The target is a Costars domain-containing protein from Bdelloidea.

Target sequence: MYKKPEKPKNHLAARLNKFQETINSTRASPTPEIVSIHDQQELPANIMNEIKHVFQLIKDNGQQGDYAVQLKFGELIPIFGDTQVAKLVEILSNARKHGYMNYSGNNLLEQDQDEDVYIKLIKTPY

Starting nanobody binder, numbered sequentially along the chain: QVQLQESGGGLEQAGDSLRLSCAASGLTVSKYVIGWFRQAPGKEREFVAYITPGIGRTYYTNSVKGRFTISRDNAKNTVYLQMNSLKPEDTAVYYCARILGIGPNPDDVEAGYWGQGTQVTVSS

Structure prediction before any mutation:
Amino acid sequence: MYKKPEKPKNHLAARLNKFQETINSTRASPTPEIVSIHDQQELPANIMNEIKHVFQLIKDNGQQGDYAVQLKFGELIPIFGDTQVAKLVEILSNARKHGYMNYSGNNLLEQDQDEDVYIKLIKTPY
Amino acid sequence: QVQLQESGGGLEQAGDSLRLSCAASGLTVSKYVIGWFRQAPGKEREFVAYITPGIGRTYYTNSVKGRFTISRDNAKNTVYLQMNSLKPEDTAVYYCARILGIGPNPDDVEAGYWGQGTQVTVSS
């Protein structure tokens, strides 16, 4: 049964393991071949929803820079979930590839090296 | 080992104010998302407010916006919940906790490292 992350005000310590179990159950599903897309209008819905989630976290918890709302990668980790850093890095990589966010340096950020890198909001994912 | 200890609860009248404290050891409160939750009798624990690392952005559940203020004193490694204009429906055991992740809805938070709680009772 699908477990909604937006359950109102139910905040149990064990929810993080449900995220991991969702990943495990998804691996049993056939994964369609993903076509490389230059146009963000063609992103699969699940990838777009992940980008929307992180975009909203930065929008809500970041600060206005000179030209963009921004948040340090090291500050985003505890907001997103520090047991989910690999997933966060994947989401950020997709968001940069498709123009929704930007950050300097290597495409795959590393927790111990890139904590001071700012993630900047570029284009609102609709 | 991480320990969060709430204090400051008590018996209040409607309209009164009360400040709760969450003293932390084993973690630096300015480096994590720290939140307040509450559990009324017979109800599930519900999110109240959080404060984020760094500059300290805050978020509040709708029922407490404008009445409650979360804040942080980094030198004392302590997070506070200032509760103004208390209502009987604010009666609950209040817990502080580390937020382990925030979902797509900002009210959808996962928490751990719970304190033991402090009782707040608001009479009419």

All structures and outcomes were predicted by computation, not measured by experiment.

## Variant 1: G54I and G101W

G54I and G101W together sent predicted binding far below that of the starting design. In the binder's CDR2, Gly54 had grazed the target's Glu75, while Gly101 in CDR3 had brushed Ile79, Phe80 and Gly81. The variant could not be placed reliably on the target. Bulky side chains may have crowded these close approaches, although neither substitution was tested alone.

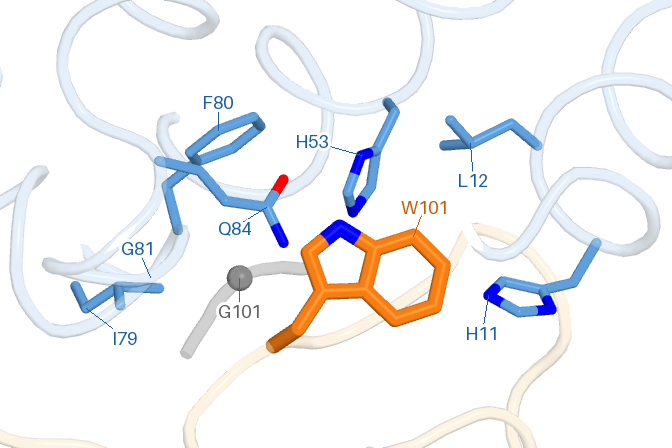
G101W near the target's Ile79, Phe80 and Gly81, with the old side chain gray, the new one orange and target residues blue. The close-ups each come from a single predicted structure, whose polar contacts are dashed; the text goes by what most predictions agree on, which may be fewer bonds.

## Variant 2: D108P and A111Q

With D108P and A111Q, the binder was predicted to underperform the starting design, still the current lead. Neither CDR3 position had held a consistent target contact, and the variant had no dependable binding geometry. Proline might have distorted the loop, but its effect could not be separated from that of the glutamine.

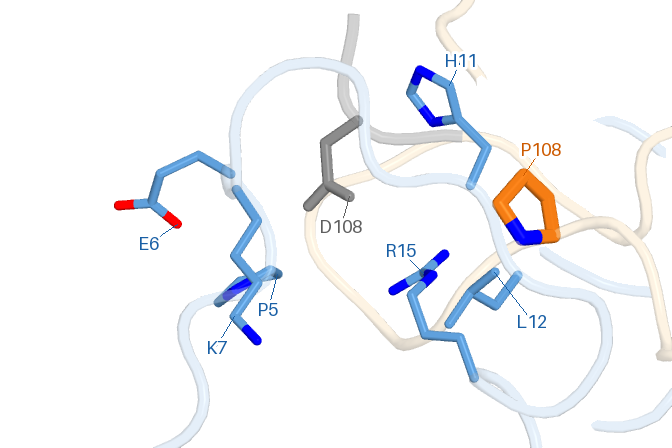
D108P laid onto the earlier design's pose, with the target's Lys7, His11 and Arg15.

## Variant 3: R98K

Predicted binding of the R98K variant was improved. Arg98 in CDR3 had formed a salt bridge with the target's Asp82, and lysine preserved it as the binder repositioned. The smaller charged group may have fitted better beside this acidic loop residue. This variant became the current lead.

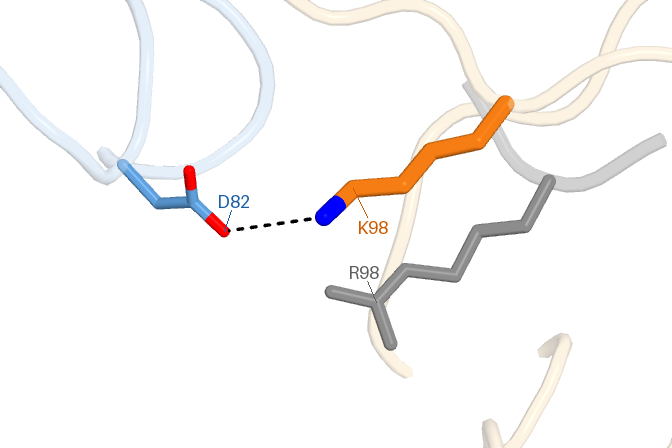
R98K with the target's Asp82.

## Variant 4: D108Q

The modelled affinity of the D108Q variant came out about even with the current lead. The binder moved, but neither aspartate nor glutamine engaged the target consistently, suggesting that the negative charge was dispensable in this background. The substitution was not kept.

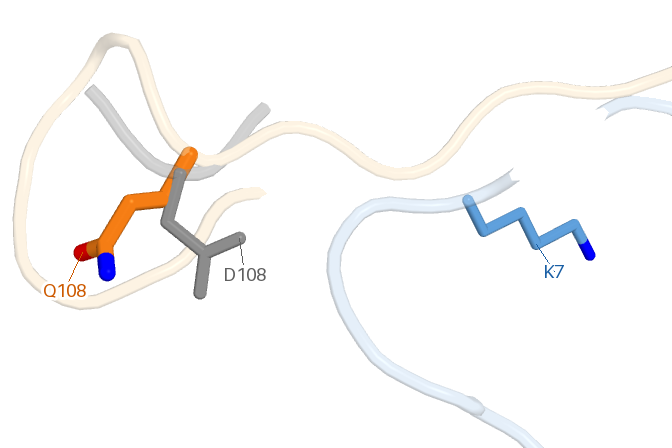
D108Q with the target's Lys7.

## Variant 5: V109H

With V109H, predicted binding suffered, and the lead stood. Neither valine nor the larger, more polar histidine made a lasting target contact from this CDR3 position. The binder settled differently, but the contacts did not explain the loss.

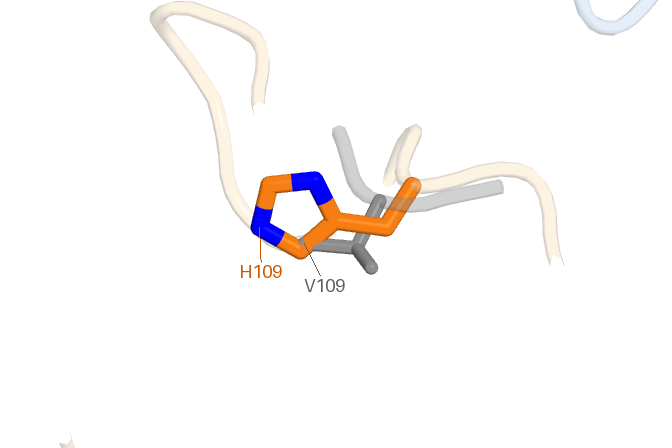
V109H, with the old binder laid onto the new pose and no target residue close enough to draw.

## Variant 6: P106G

P106G likely placed the binder below the current lead and was set aside. Neither residue at this CDR3 position held on to the target, although the binding geometry changed. Exchanging rigid proline for flexible glycine may have loosened the loop without supplying a compensating interaction.

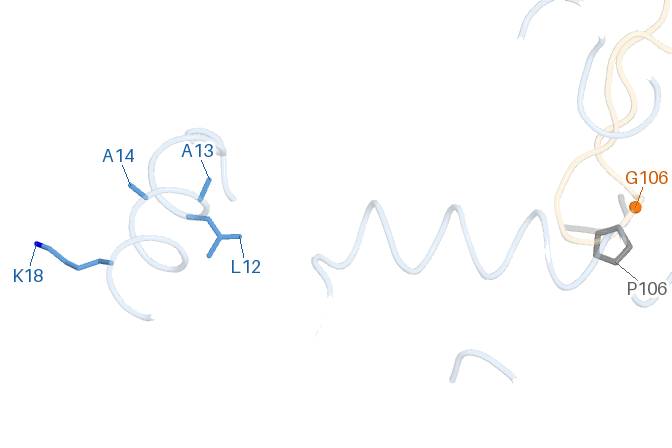
P106G with the target's Leu12, Ala13, Ala14 and Lys18.

## Variant 7: Y50M

Y50M lowered predicted binding and was dropped. Tyr50 in CDR2 had hydrogen-bonded to the target's Asn61, whereas methionine, lacking a hydroxyl, lay against Leu12. In the altered arrangement, the binder's Tyr59 took over the bond to Asn61, and its Thr52 lost contact with the target's Ile79. The new interactions apparently did not repay those lost.

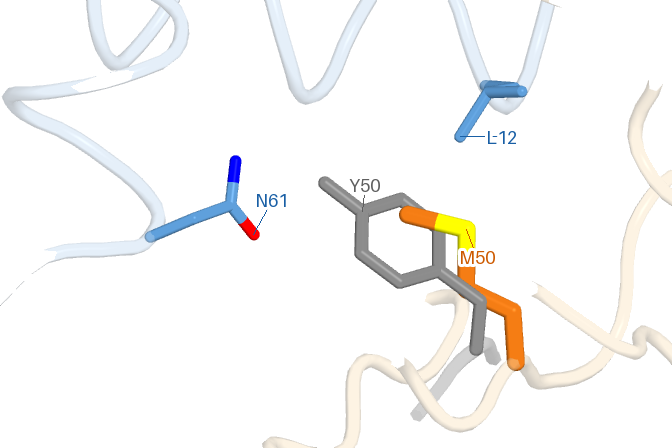
Y50M with the target's Leu12 and Asn61.

## Variant 8: D108Y

The binder carrying D108Y was predicted to perform like the current lead, which was retained. Aspartate had lacked a regular partner, and tyrosine only skimmed the target's Met1 and Tyr2 as the binder moved. So glancing a contact probably buried too little of the ring to help.

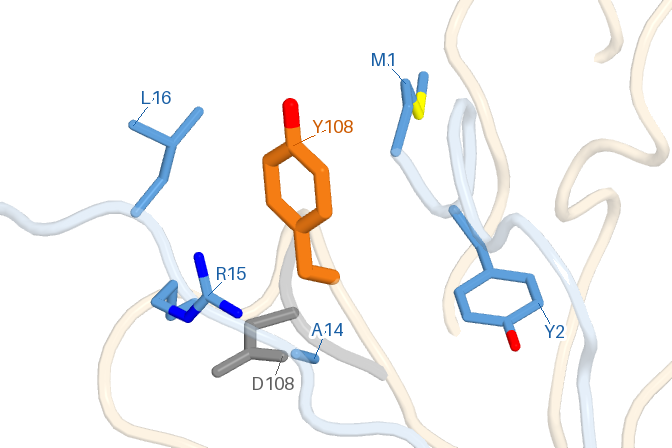
D108Y with the target's Met1 and Tyr2, the old binder laid onto the new pose.

## Variant 9: P104H and V109H

Predicted binding of the variant with P104H and V109H was severely impaired. Pro104 in CDR3 had rested against the target's His53, while Val109 had no stable partner. With both histidines, no reliable complex emerged. V109H had already been unfavorable alone, so the steeper decline suggested an added cost from P104H, at least in this pairing. Neither was kept.

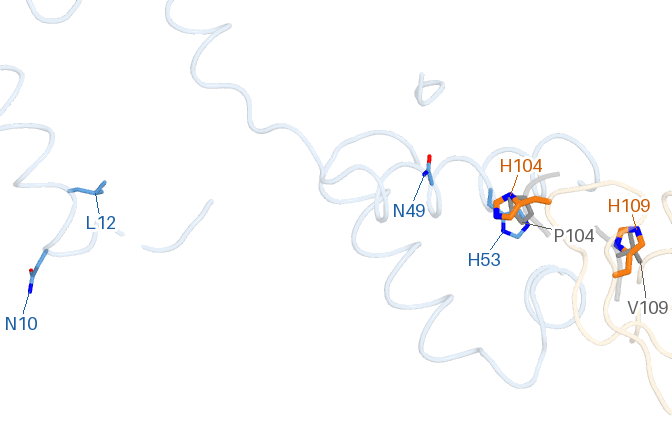
P104H and V109H with the target's Leu12, Asn49 and His53.

## Variant 10: P106R

The computed affinity of the P106R variant came out ahead of the current lead. Proline had made no persistent contact, but in the repositioned binder arginine lay along the target's Asp60 and formed a salt bridge with it. Since glycine had fared poorly here, the gain probably came from the long, positive side chain and not simply from removing proline. The new lead carried R98K and P106R.

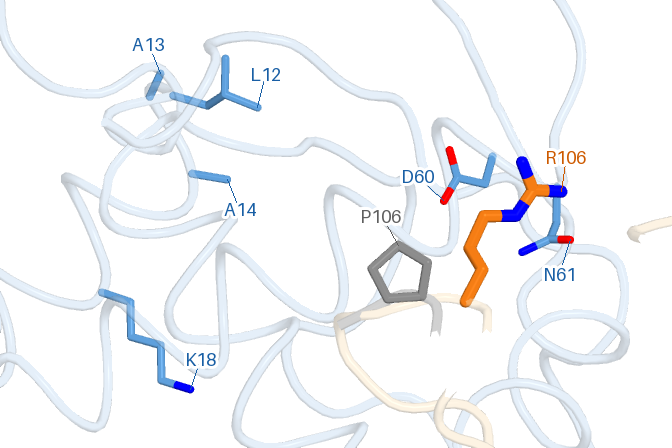
P106R with the target's Lys18, Asp60 and Asn61.

## Variant 11: D108Q

When D108Q was made in this lead, predicted binding suffered greatly. Again, neither residue touched the target consistently, but the binder moved and its Pro53 lost contact with the target's Ile79. The same substitution had been neutral before P106R, so Asp108 may have helped to organize the arginine-bearing loop. The aspartate stayed.

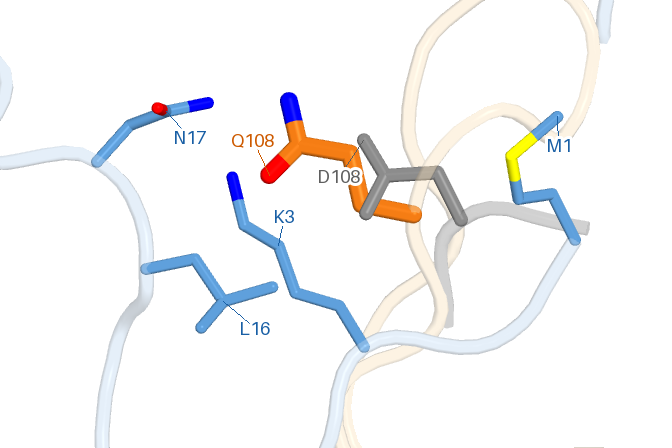
D108Q with the target's Lys3, Leu16 and Asn17, the old binder laid onto the new pose.

## Variant 12: P104V

With P104V, the binder likely ranked alongside the current lead. Despite some repositioning, valine leaned against the target's His53 as proline had, so one small nonpolar residue appeared to stand in for another. The lead was unchanged.

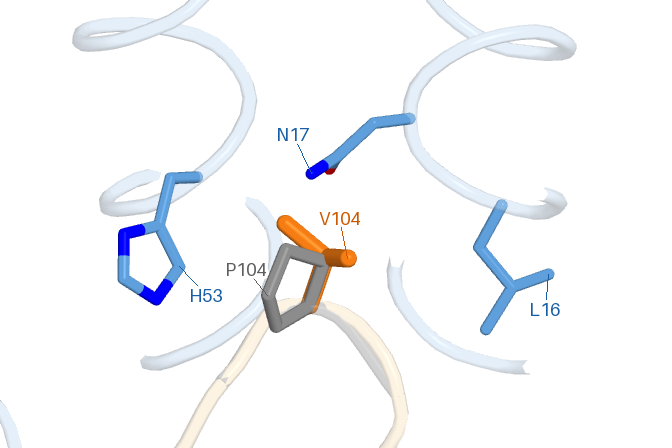
P104V with the target's His53, the old binder laid onto the new pose.

## Variant 13: N105P

N105P reduced predicted binding and was not adopted. Neither residue at this CDR3 position engaged the target steadily, but the interface rearranged. The binder's Val33 met the target's Pro78, its Tyr50 hydrogen-bonded to Asn61, and its Pro53 exchanged Ile79 for Glu75. These contacts did not explain the decline; consecutive prolines at 104 and 105 may have constrained the loop unfavorably.

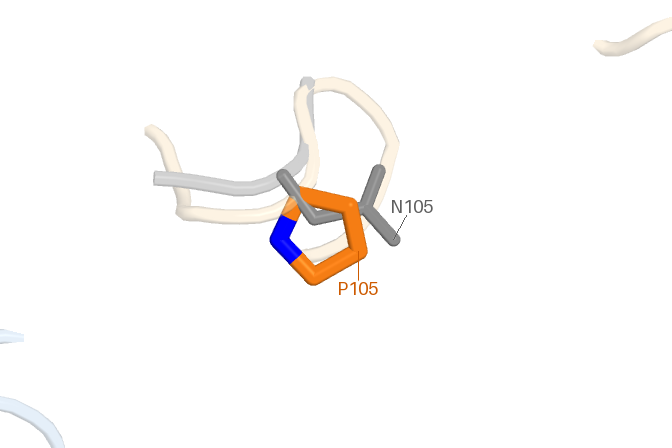
N105P, with the old binder laid onto the new pose and no target residue close enough to draw.

## Variant 14: P104V and D108Q

With P104V and D108Q, the binder was predicted to fall far short of the current lead, which stood. Val104 kept proline's contact with the target's His53 in an altered orientation, and position 108 remained without a steady partner. The single substitutions in this background pointed to D108Q as the likely cause.

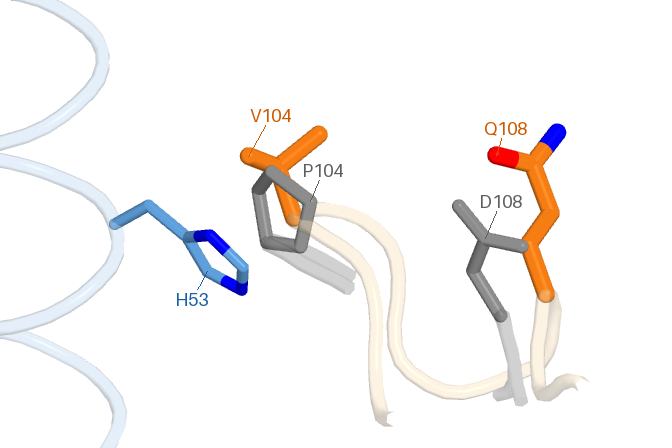
P104V and D108Q with the target's His53.

## Variant 15: P104V and N105P

Predicted binding of the variant with P104V and N105P was improved. Position 104 left the target's His53, with valine settling against Phe19 and Gln56, while position 105 still had no lasting contact. The binder's Val33 gained a contact with Pro78, its Leu100 met Pro8, and its Tyr50 hydrogen-bonded to Asn61. In exchange, the binder's Pro53 left Ile79, and its Ile102 lost both a backbone hydrogen bond to His53 and contact with Leu57.

Separately, P104V had been neutral and N105P unfavorable, so the benefit belonged to the pair. Moving the proline along by one residue may have reshaped the loop to bring valine to the phenylalanine ring. Both substitutions were kept.

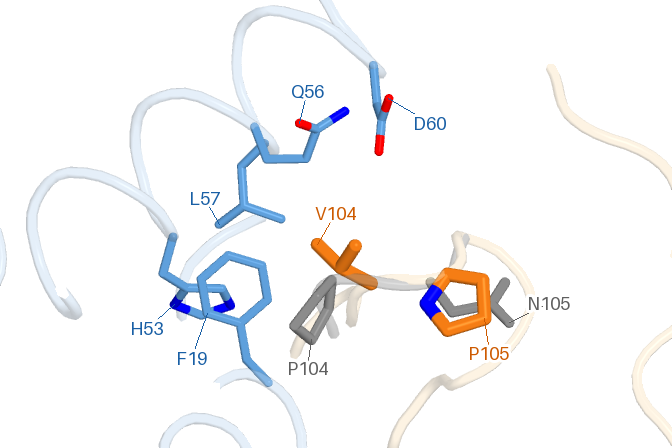
P104V and N105P with the target's Phe19, His53 and Gln56, the old binder laid onto the new pose.

## The final design

The best design combined R98K, P104V, N105P and P106R. It was predicted to bind far better than the starting nanobody, with a confidently modelled interface.

Final sequence: QVQLQESGGGLEQAGDSLRLSCAASGLTVSKYVIGWFRQAPGKEREFVAYITPGIGRTYYTNSVKGRFTISRDNAKNTVYLQMNSLKPEDTAVYYCAKILGIGVPRDDVEAGYWGQGTQVTVSS

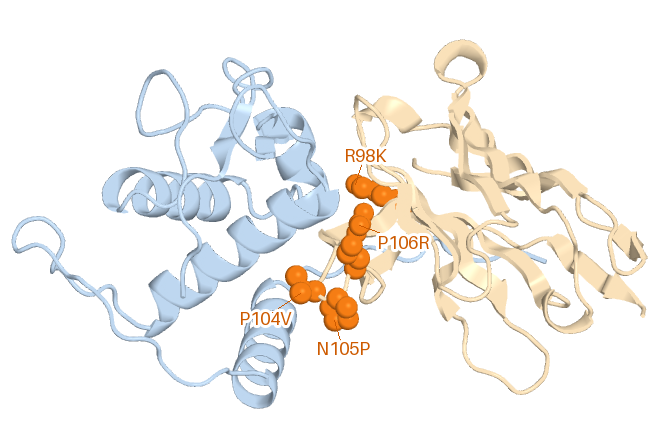
The final complex, with the target pale blue, the binder pale orange and side chains differing from the start as orange spheres.

The predictions favored covering the target's helical Pro78 and Ile79 with the binder's compact, largely nonpolar Val33, Thr52, Pro53 and Ile102, the last also joining Ile79 through a backbone hydrogen bond. Further nonpolar contact came from the binder's Val104 at Phe19 and Gln56, Leu100 at Pro8, and Ile55 at Gln63.

Among polar interactions, they favored lysine at binder position 98 opposite Asp82, tyrosine at 50 to hydrogen-bond with Asn61, and arginine at 106 beside Asp60, whose backbone it bonded to in the final model. The binder's Arg57 and Glu110 added hydrogen bonds to the target's Gly62 backbone and His11, respectively. Its Asp108 ultimately formed a salt bridge with Lys18, supporting an acidic residue there.

The predictions disfavored methionine at binder position 50, glycine at 106, histidine at 109, bulky residues at 54 and 101 together, and glutamine at 108 once Arg106 was present. Proline at 105 was favored only together with valine at 104.